# Shaping a minibinder for a MarR family regulator

The surface this binder covers is built mostly from helices, and it has two chemical characters. One region is rich in positively charged arginine and lysine, while the other presents leucine, isoleucine, methionine and aromatic rings. Both belong to a DNA-binding transcriptional regulator of the MarR family from Halopseudomonas.

Target sequence: MVQTIRDANLPLPGTHVRILKAVCYVQACTARRIAQRMRRDKAQITRVLNDLLEAGLISKACNPADKRSHLLHPTPAGEAMMQRIQELEQQTLTRMTCDLTQAEVEHFIRIAWHMTQNLEGDLPPDS

Starting minibinder, 70 residues: SKYFLFFLGLIFLLAAKLTKDKDQKKRFARRAKEFFDEAEEEEEEEEDDEFFEYGNDYFGYSVDVILDNQ

All structures and binding outcomes here are computer predictions, not laboratory measurements. Each design applies mutations chosen by a script to the incumbent, the best design so far, and is compared with it. Mutations always refer to the binder, and target residues are identified as such.

## Design 1: I11Y

The starting binder has no reliably modelled position on the target, so I11, in its first helix, has no contacts to report. Replacing it with tyrosine is predicted to be neutral. The placement stays uncertain with the larger aromatic side chain, and the starting sequence remains the incumbent.

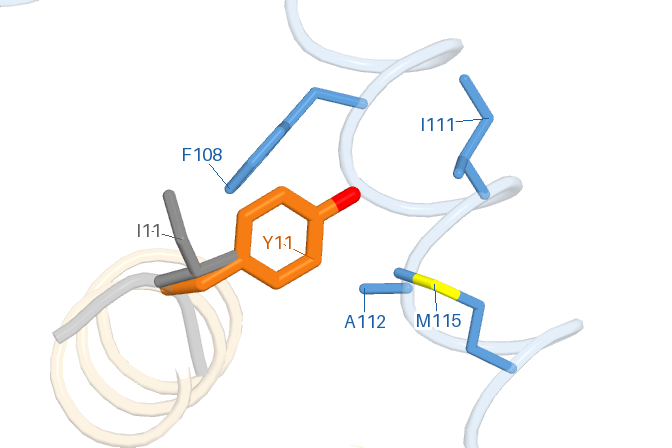
I11Y, with the old side chain in gray, the new one in orange and target residues F108, I111, A112 and M115 in blue. The close-ups each come from a single predicted structure, whose polar contacts are dashed; the text follows the consensus of the predictions, so the two can differ.

## Design 2: I11L/R27I/Y54F

Each of the three helices takes a mutation, at positions with no established partners. The combination is predicted to be neutral and is set aside. Reshaping an aliphatic side chain, removing a charge and dropping a hydroxyl together leave the binder's position unresolved.

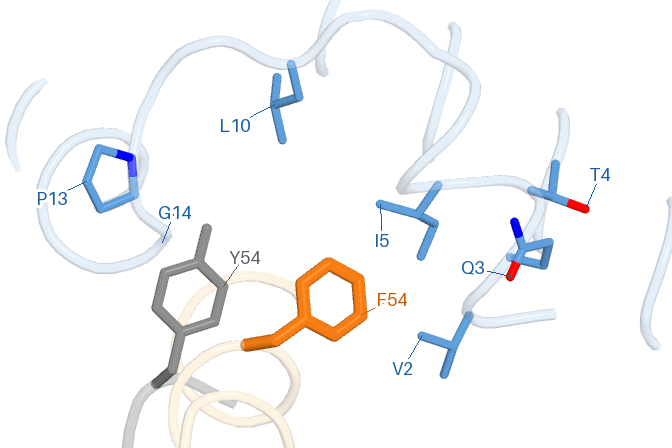
Y54F, shown with target residues V2, I5, L10, P13 and G14.

## Design 3: Y58N

In helix 3, Y58, whose contacts are unknown, becomes a small, polar asparagine. The change is predicted to be deleterious. There is no dependable interface to explain why, although asparagine both removes aromatic surface and tends to sit poorly within helices.

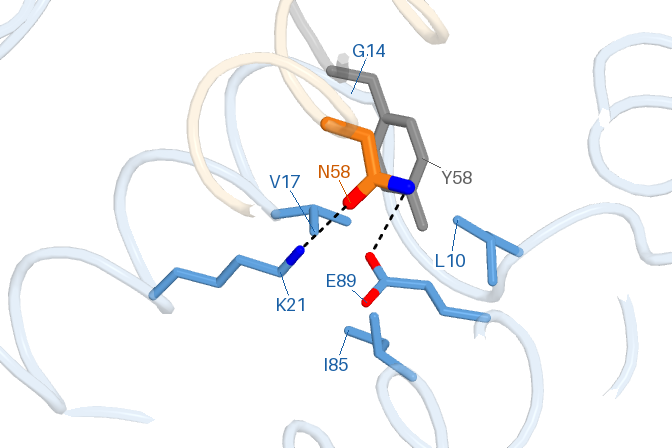
Y58N, with target residues L10, G14, V17, K21, I85 and E89.

## Design 4: Y54W

Tryptophan enlarges the ring at Y54, a helix 3 residue with no defined partner. The predicted effect is neutral, so the incumbent stands. W54 does find a modelled resting place, against target V2, I5, R6, L10, P13 and G14 near the start of the chain. Acquiring visible contacts does not by itself make a design better.

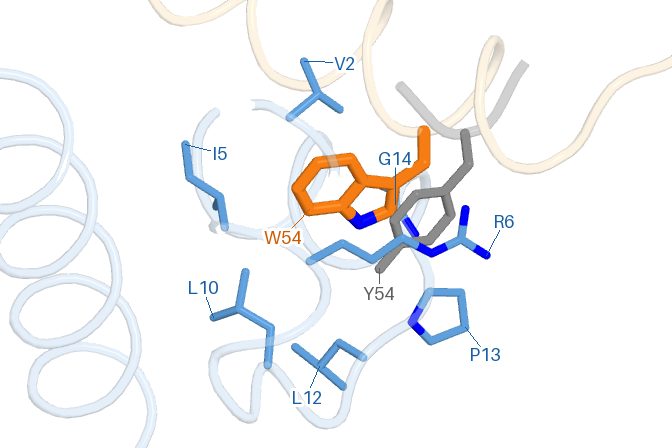
Y54W, drawn with target residues V2, I5, R6, L10, P13 and G14.

## Design 5: L18F/F35V/Y58F

Helix 1 gains a ring, helix 2 loses one, and helix 3 gives up a hydroxyl. None of the original residues has assignable contacts. Together, the mutations are predicted to be deleterious. The complex remains too uncertain to suggest a cause, and no single mutation can be blamed.

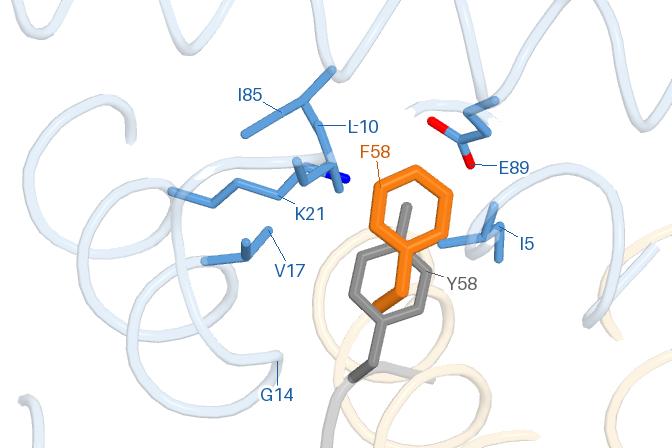
Y58F, alongside target residues I5, L10, V17, K21, I85 and E89.

## Design 6: F28T/R31Y/E40K

These mutations all fall in helix 2, which has no settled place on the target. They shrink a hydrophobic residue, exchange arginine for an aromatic ring and reverse a charge. This set is predicted to be deleterious. With the placement still unclear, contacts offer no explanation.

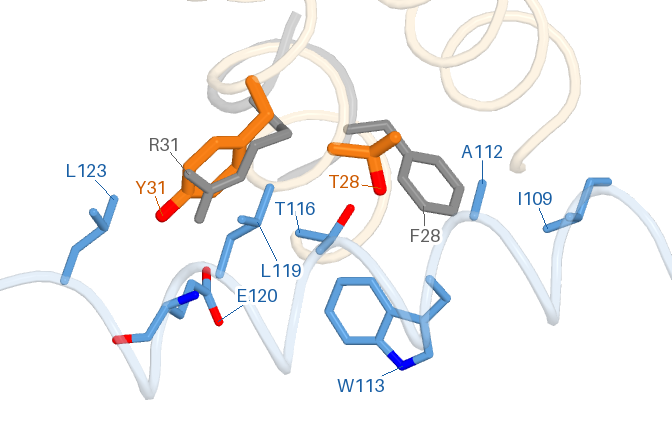
R31Y and F28T, with target residues I109, A112, W113, T116, L119 and E120.

## Design 7: I11V/Y54F/D57E

Here the substitutions are conservative: a shorter aliphatic chain, a ring without its hydroxyl and a longer acid. What the old residues touch is undetermined. The result is predicted to be deleterious, and no trustworthy arrangement emerges. Chemical similarity is no guarantee of a harmless change, though the individual effects cannot be separated here.

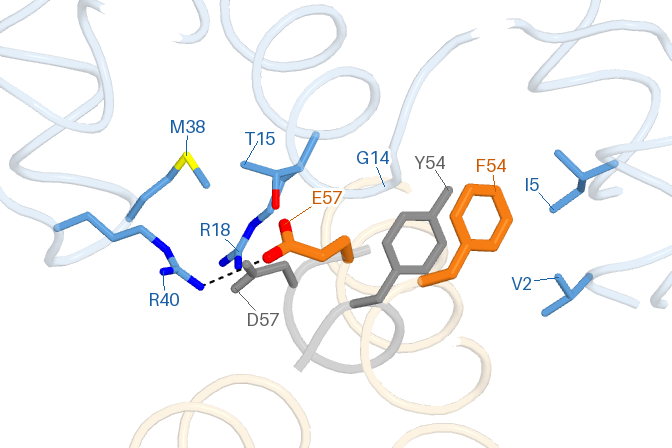
Y54F and D57E, with target residues V2, I5, G14, T15, R18 and R40.

## Design 8: N69Y

Near the end of helix 3, N69 has no known partner. Tyrosine in its place is predicted to be neutral. The new ring lies against target Y25, but a contact so close to a potentially flexible chain end may contribute little. The mutation is not kept.

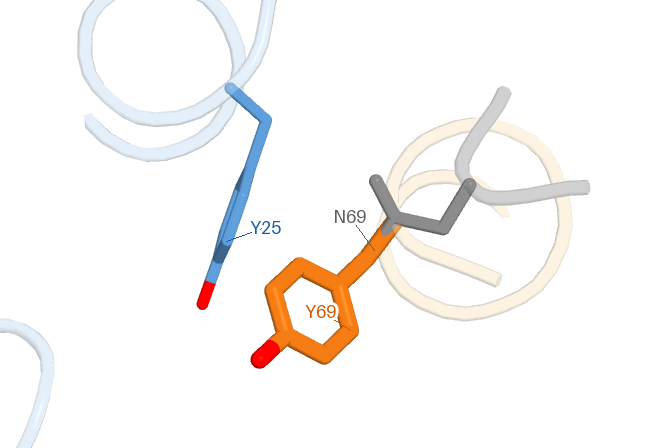
N69Y and target residue Y25.

## Design 9: D68W

The neighboring D68, also without defined contacts, trades its negative charge for a bulky tryptophan. The prediction is neutral. Neither version has a clear position on the target, so the comparison says little about which chemistry suits this site.

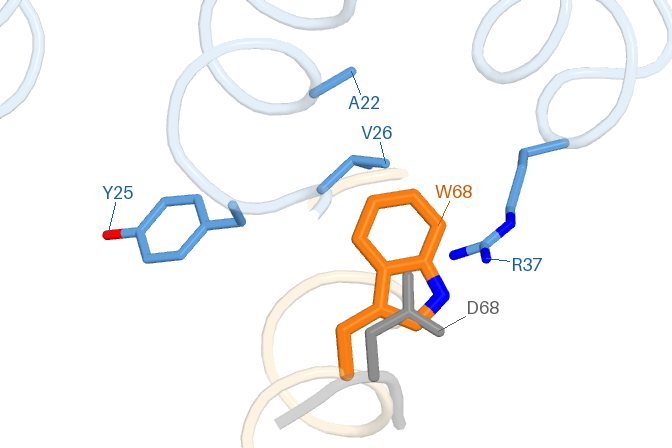
D68W, shown with target residues A22, Y25, V26 and R37.

## Design 10: Y61H

Histidine puts a smaller, more polar ring at Y61 in helix 3, where the incumbent's contacts are unresolved. This swap is predicted to be deleterious. Lost hydrophobic surface is a possible cause, but there is no reliable complex against which to check it.

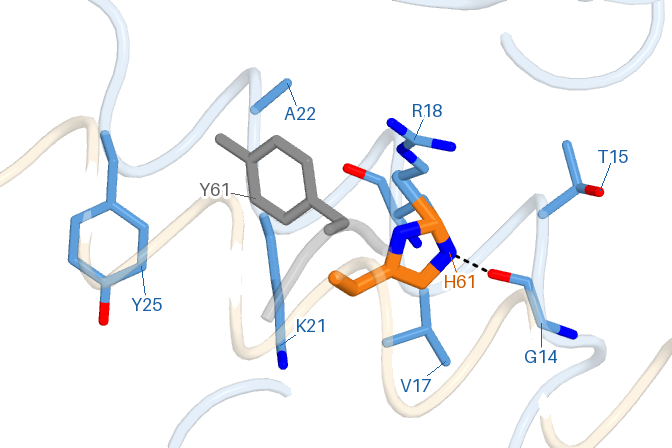
Y61H, with target residues V17, R18, K21, A22 and Y25.

## Design 11: Y54D

Y54, still lacking defined partners in the starting binder, becomes a short, negatively charged aspartate. The mutation is predicted to be strongly beneficial, and this design becomes the incumbent.

D54 sits against target P13 and forms a hydrogen bond to the backbone of target G14, where a loop leads into a helix. The beginning of a helix exposes backbone NH groups and carries a partial positive charge, both of which suit aspartate. That match probably helps fix the binder in place. It would also explain the neutral prediction for tryptophan, which reaches the same spot but has no carboxylate to offer. Phenylalanine, tried only in combinations, lacks one too.

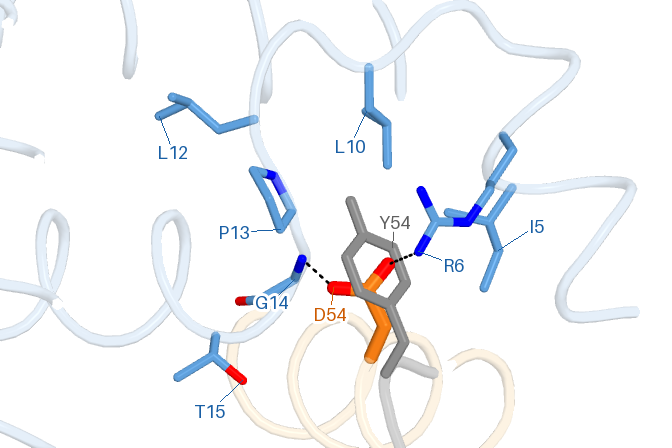
Y54D, drawn with target residues L12, P13, G14 and T15.

## Design 12: G60L

With D54 carried forward, leucine replaces G60 in helix 3, a residue that only grazes target R18. The predicted effect is highly beneficial, making this the new incumbent.

L60 rests against target R18, whose side chain has a nonpolar stretch beneath its charged tip. Leucine also favors a helix much more than glycine does, so better packing and a steadier helix may both contribute. Elsewhere, binder Y61 gains contact with target E89. Binder K33 also ends up near target R18, a potentially repulsive pairing that the gains apparently outweigh.

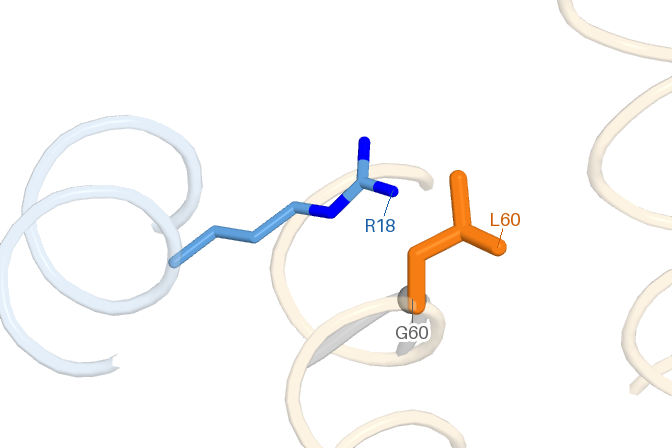
G60L and target residue R18.

## Design 13: F6L

F6, in helix 1, makes no consistent contact with the target. Changing it to leucine is predicted to be neutral, and the incumbent stays. L6 finds no lasting partner either, which suggests that either hydrophobic residue will serve at this position outside the interface.

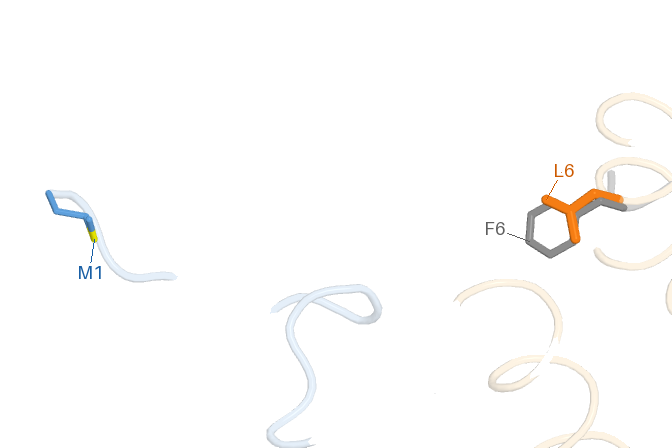
F6L, shown with target residue M1.

## Design 14: A15R/D57N/V65A

Binder A15 lies against target F108, and binder V65 against target K21. Binder D57 touches target G14, T15 and R18, makes a hydrogen bond to target T15 and forms salt bridges with target R18 and R40. Mutating all three is predicted to be severely deleterious.

The binder loses its well-defined placement. Arginine may be too large and charged for the hydrophobic site at position 15, asparagine cannot maintain the salt bridges, and alanine offers less surface than valine. Any of these could contribute, and this design does not distinguish among them.

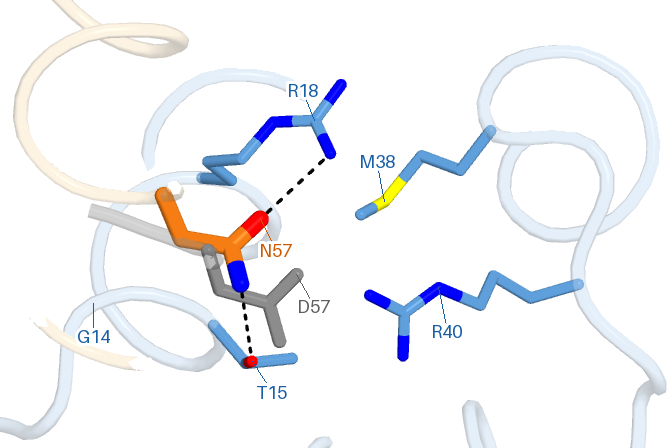
D57N, with target residues G14, T15, R18, M38 and R40.

## Design 15: F59Y

A hydroxyl is added to F59, a helix 3 residue with no persistent target partner. The outcome is predicted to be neutral, so phenylalanine stays.

Y59 just brushes target R6, and other contacts shuffle. Binder K17 picks up target E89 as binder Y61 loses it, and binder Y58 meets target R6. Binder D54 exchanges a hydrogen bond to target T15 for one to the backbone of target G14. These gains and losses may roughly cancel.

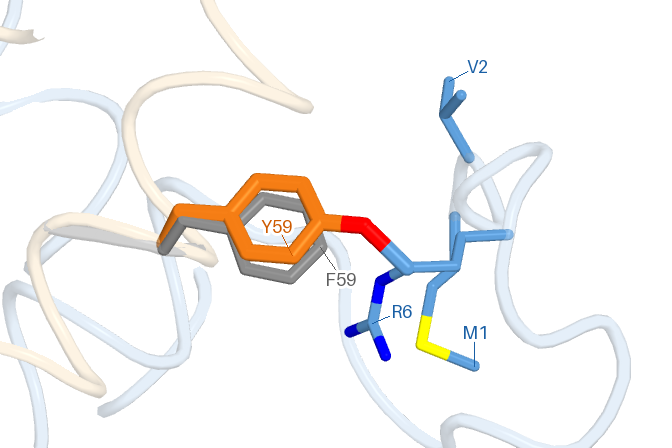
F59Y, alongside target residues M1, V2 and R6.

## Design 16: R31M/E40Q/S62Q

In helix 2, binder R31 touches target L119, and binder E40 forms a salt bridge with target R40. In helix 3, S62 makes a hydrogen bond to target E89. The three mutations together are predicted to be beneficial, and all pass into the new incumbent.

M31 lies across target T116, L119 and E120. Binder Q40 still touches target R40, and binder Q62 touches target E89, but the salt bridge and hydrogen bond are gone. Binder F12 also loses contact with target A112. Flexible, nonpolar methionine may fit this surface better than arginine, although the gain can be credited only to the set.

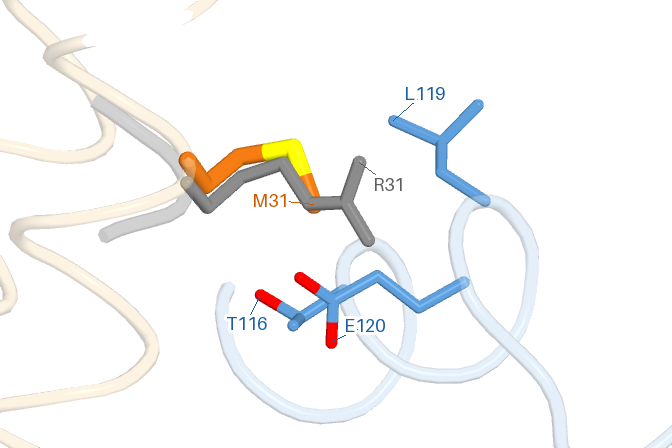
R31M, drawn with target residues T116, L119 and E120.

## Design 17: V65T

V65, which leans on target K21, becomes threonine, similar in shape but more polar. This mutation is predicted to be neutral and is not carried forward. T65 makes only glancing contact with the lysine, suggesting that close packing here is not essential.

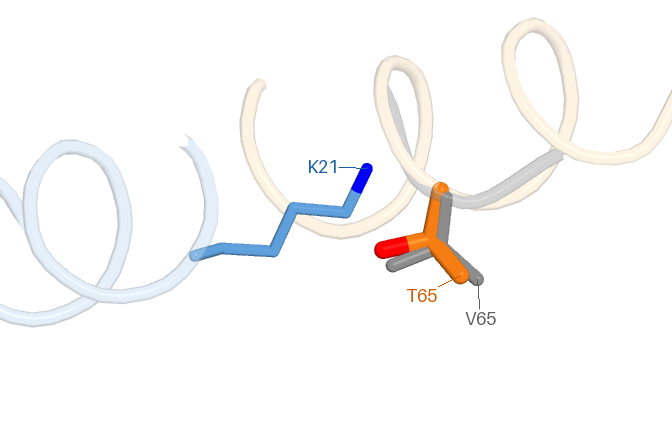
V65T and target residue K21.

## Design 18: E53F

In helix 3, E53 forms a salt bridge with target R40 and a hydrogen bond with target Q44. Substituting phenylalanine is predicted to be neutral, leaving the incumbent in place.

F53 gives up those polar interactions and lies against target R40. Binder Q40 loses contact with that arginine, and binder D54 loses its hydrogen bond to the backbone of target T15. Aromatic rings can interact favorably with arginine, which may offset the losses.

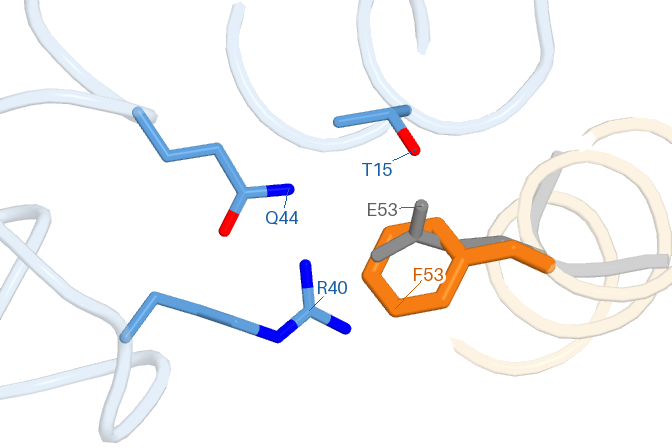
E53F, with target residues T15, R40 and Q44.

## The best design

Design 16 is the best overall, carrying R31M/E40Q/Y54D/G60L/S62Q. It is predicted to be a large improvement on the start, and its interface is modelled with confidence.

Final sequence: SKYFLFFLGLIFLLAAKLTKDKDQKKRFARMAKEFFDEAQEEEEEEEDDEFFEDGNDYFLYQVDVILDNQ

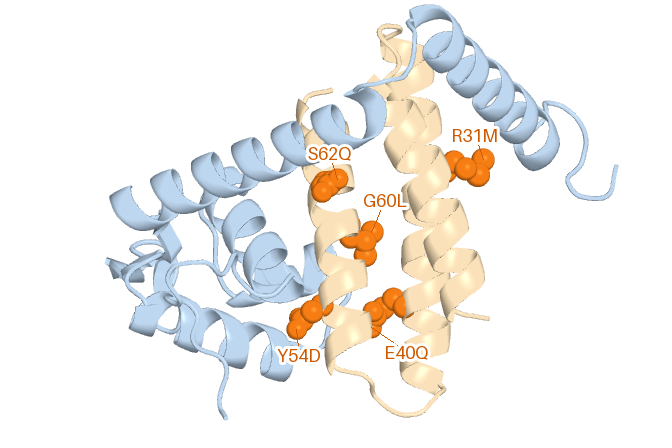
The whole final complex, with the target in pale blue, the binder in pale orange and the side chains that differ from the start as orange spheres.

## What this target wants from a binder

The clearest predicted preferences lie in helix 3, where single mutations isolate them. Position 54 favors a short acid, which in the final model sits against target P13 and forms hydrogen bonds with target T15. Position 60 favors leucine over glycine beside target R18.

Around these, the model matches the target's basic patch with acids. Binder E53 pairs with target R40, D57 with target R18 and R40, D64 with target R18, and D68 with target K21 and R37. Not every acid appears essential, since position 53 also accepts phenylalanine. Binder Y61 supplies a large ring against target V17, R18, K21, M82 and I85.

The hydrophobic patch is met mainly by nonpolar side chains. Binder I11, L14, A15 and L18 gather around target F108, binder F28 covers target I109, A112 and W113, and binder M31 and F35 meet target L119. At the edge, binder R27 forms a salt bridge with target E120. Most of these roles come from the final model and were not tested individually.

The predictions argue against asparagine at 58 and histidine at 61, at least in the starting binder. More tentatively, because the evidence comes from combined mutations, they discourage a bulky charge at 15, smaller residues at 28 and 35, and replacing D57. Extra aromatic bulk at 54, 68 or 69 brings no predicted gain. Overall, they favor an acidic, well-packed helix along the basic patch, an aspartate where the target's helix begins, and an intact nonpolar face over the hydrophobic patch.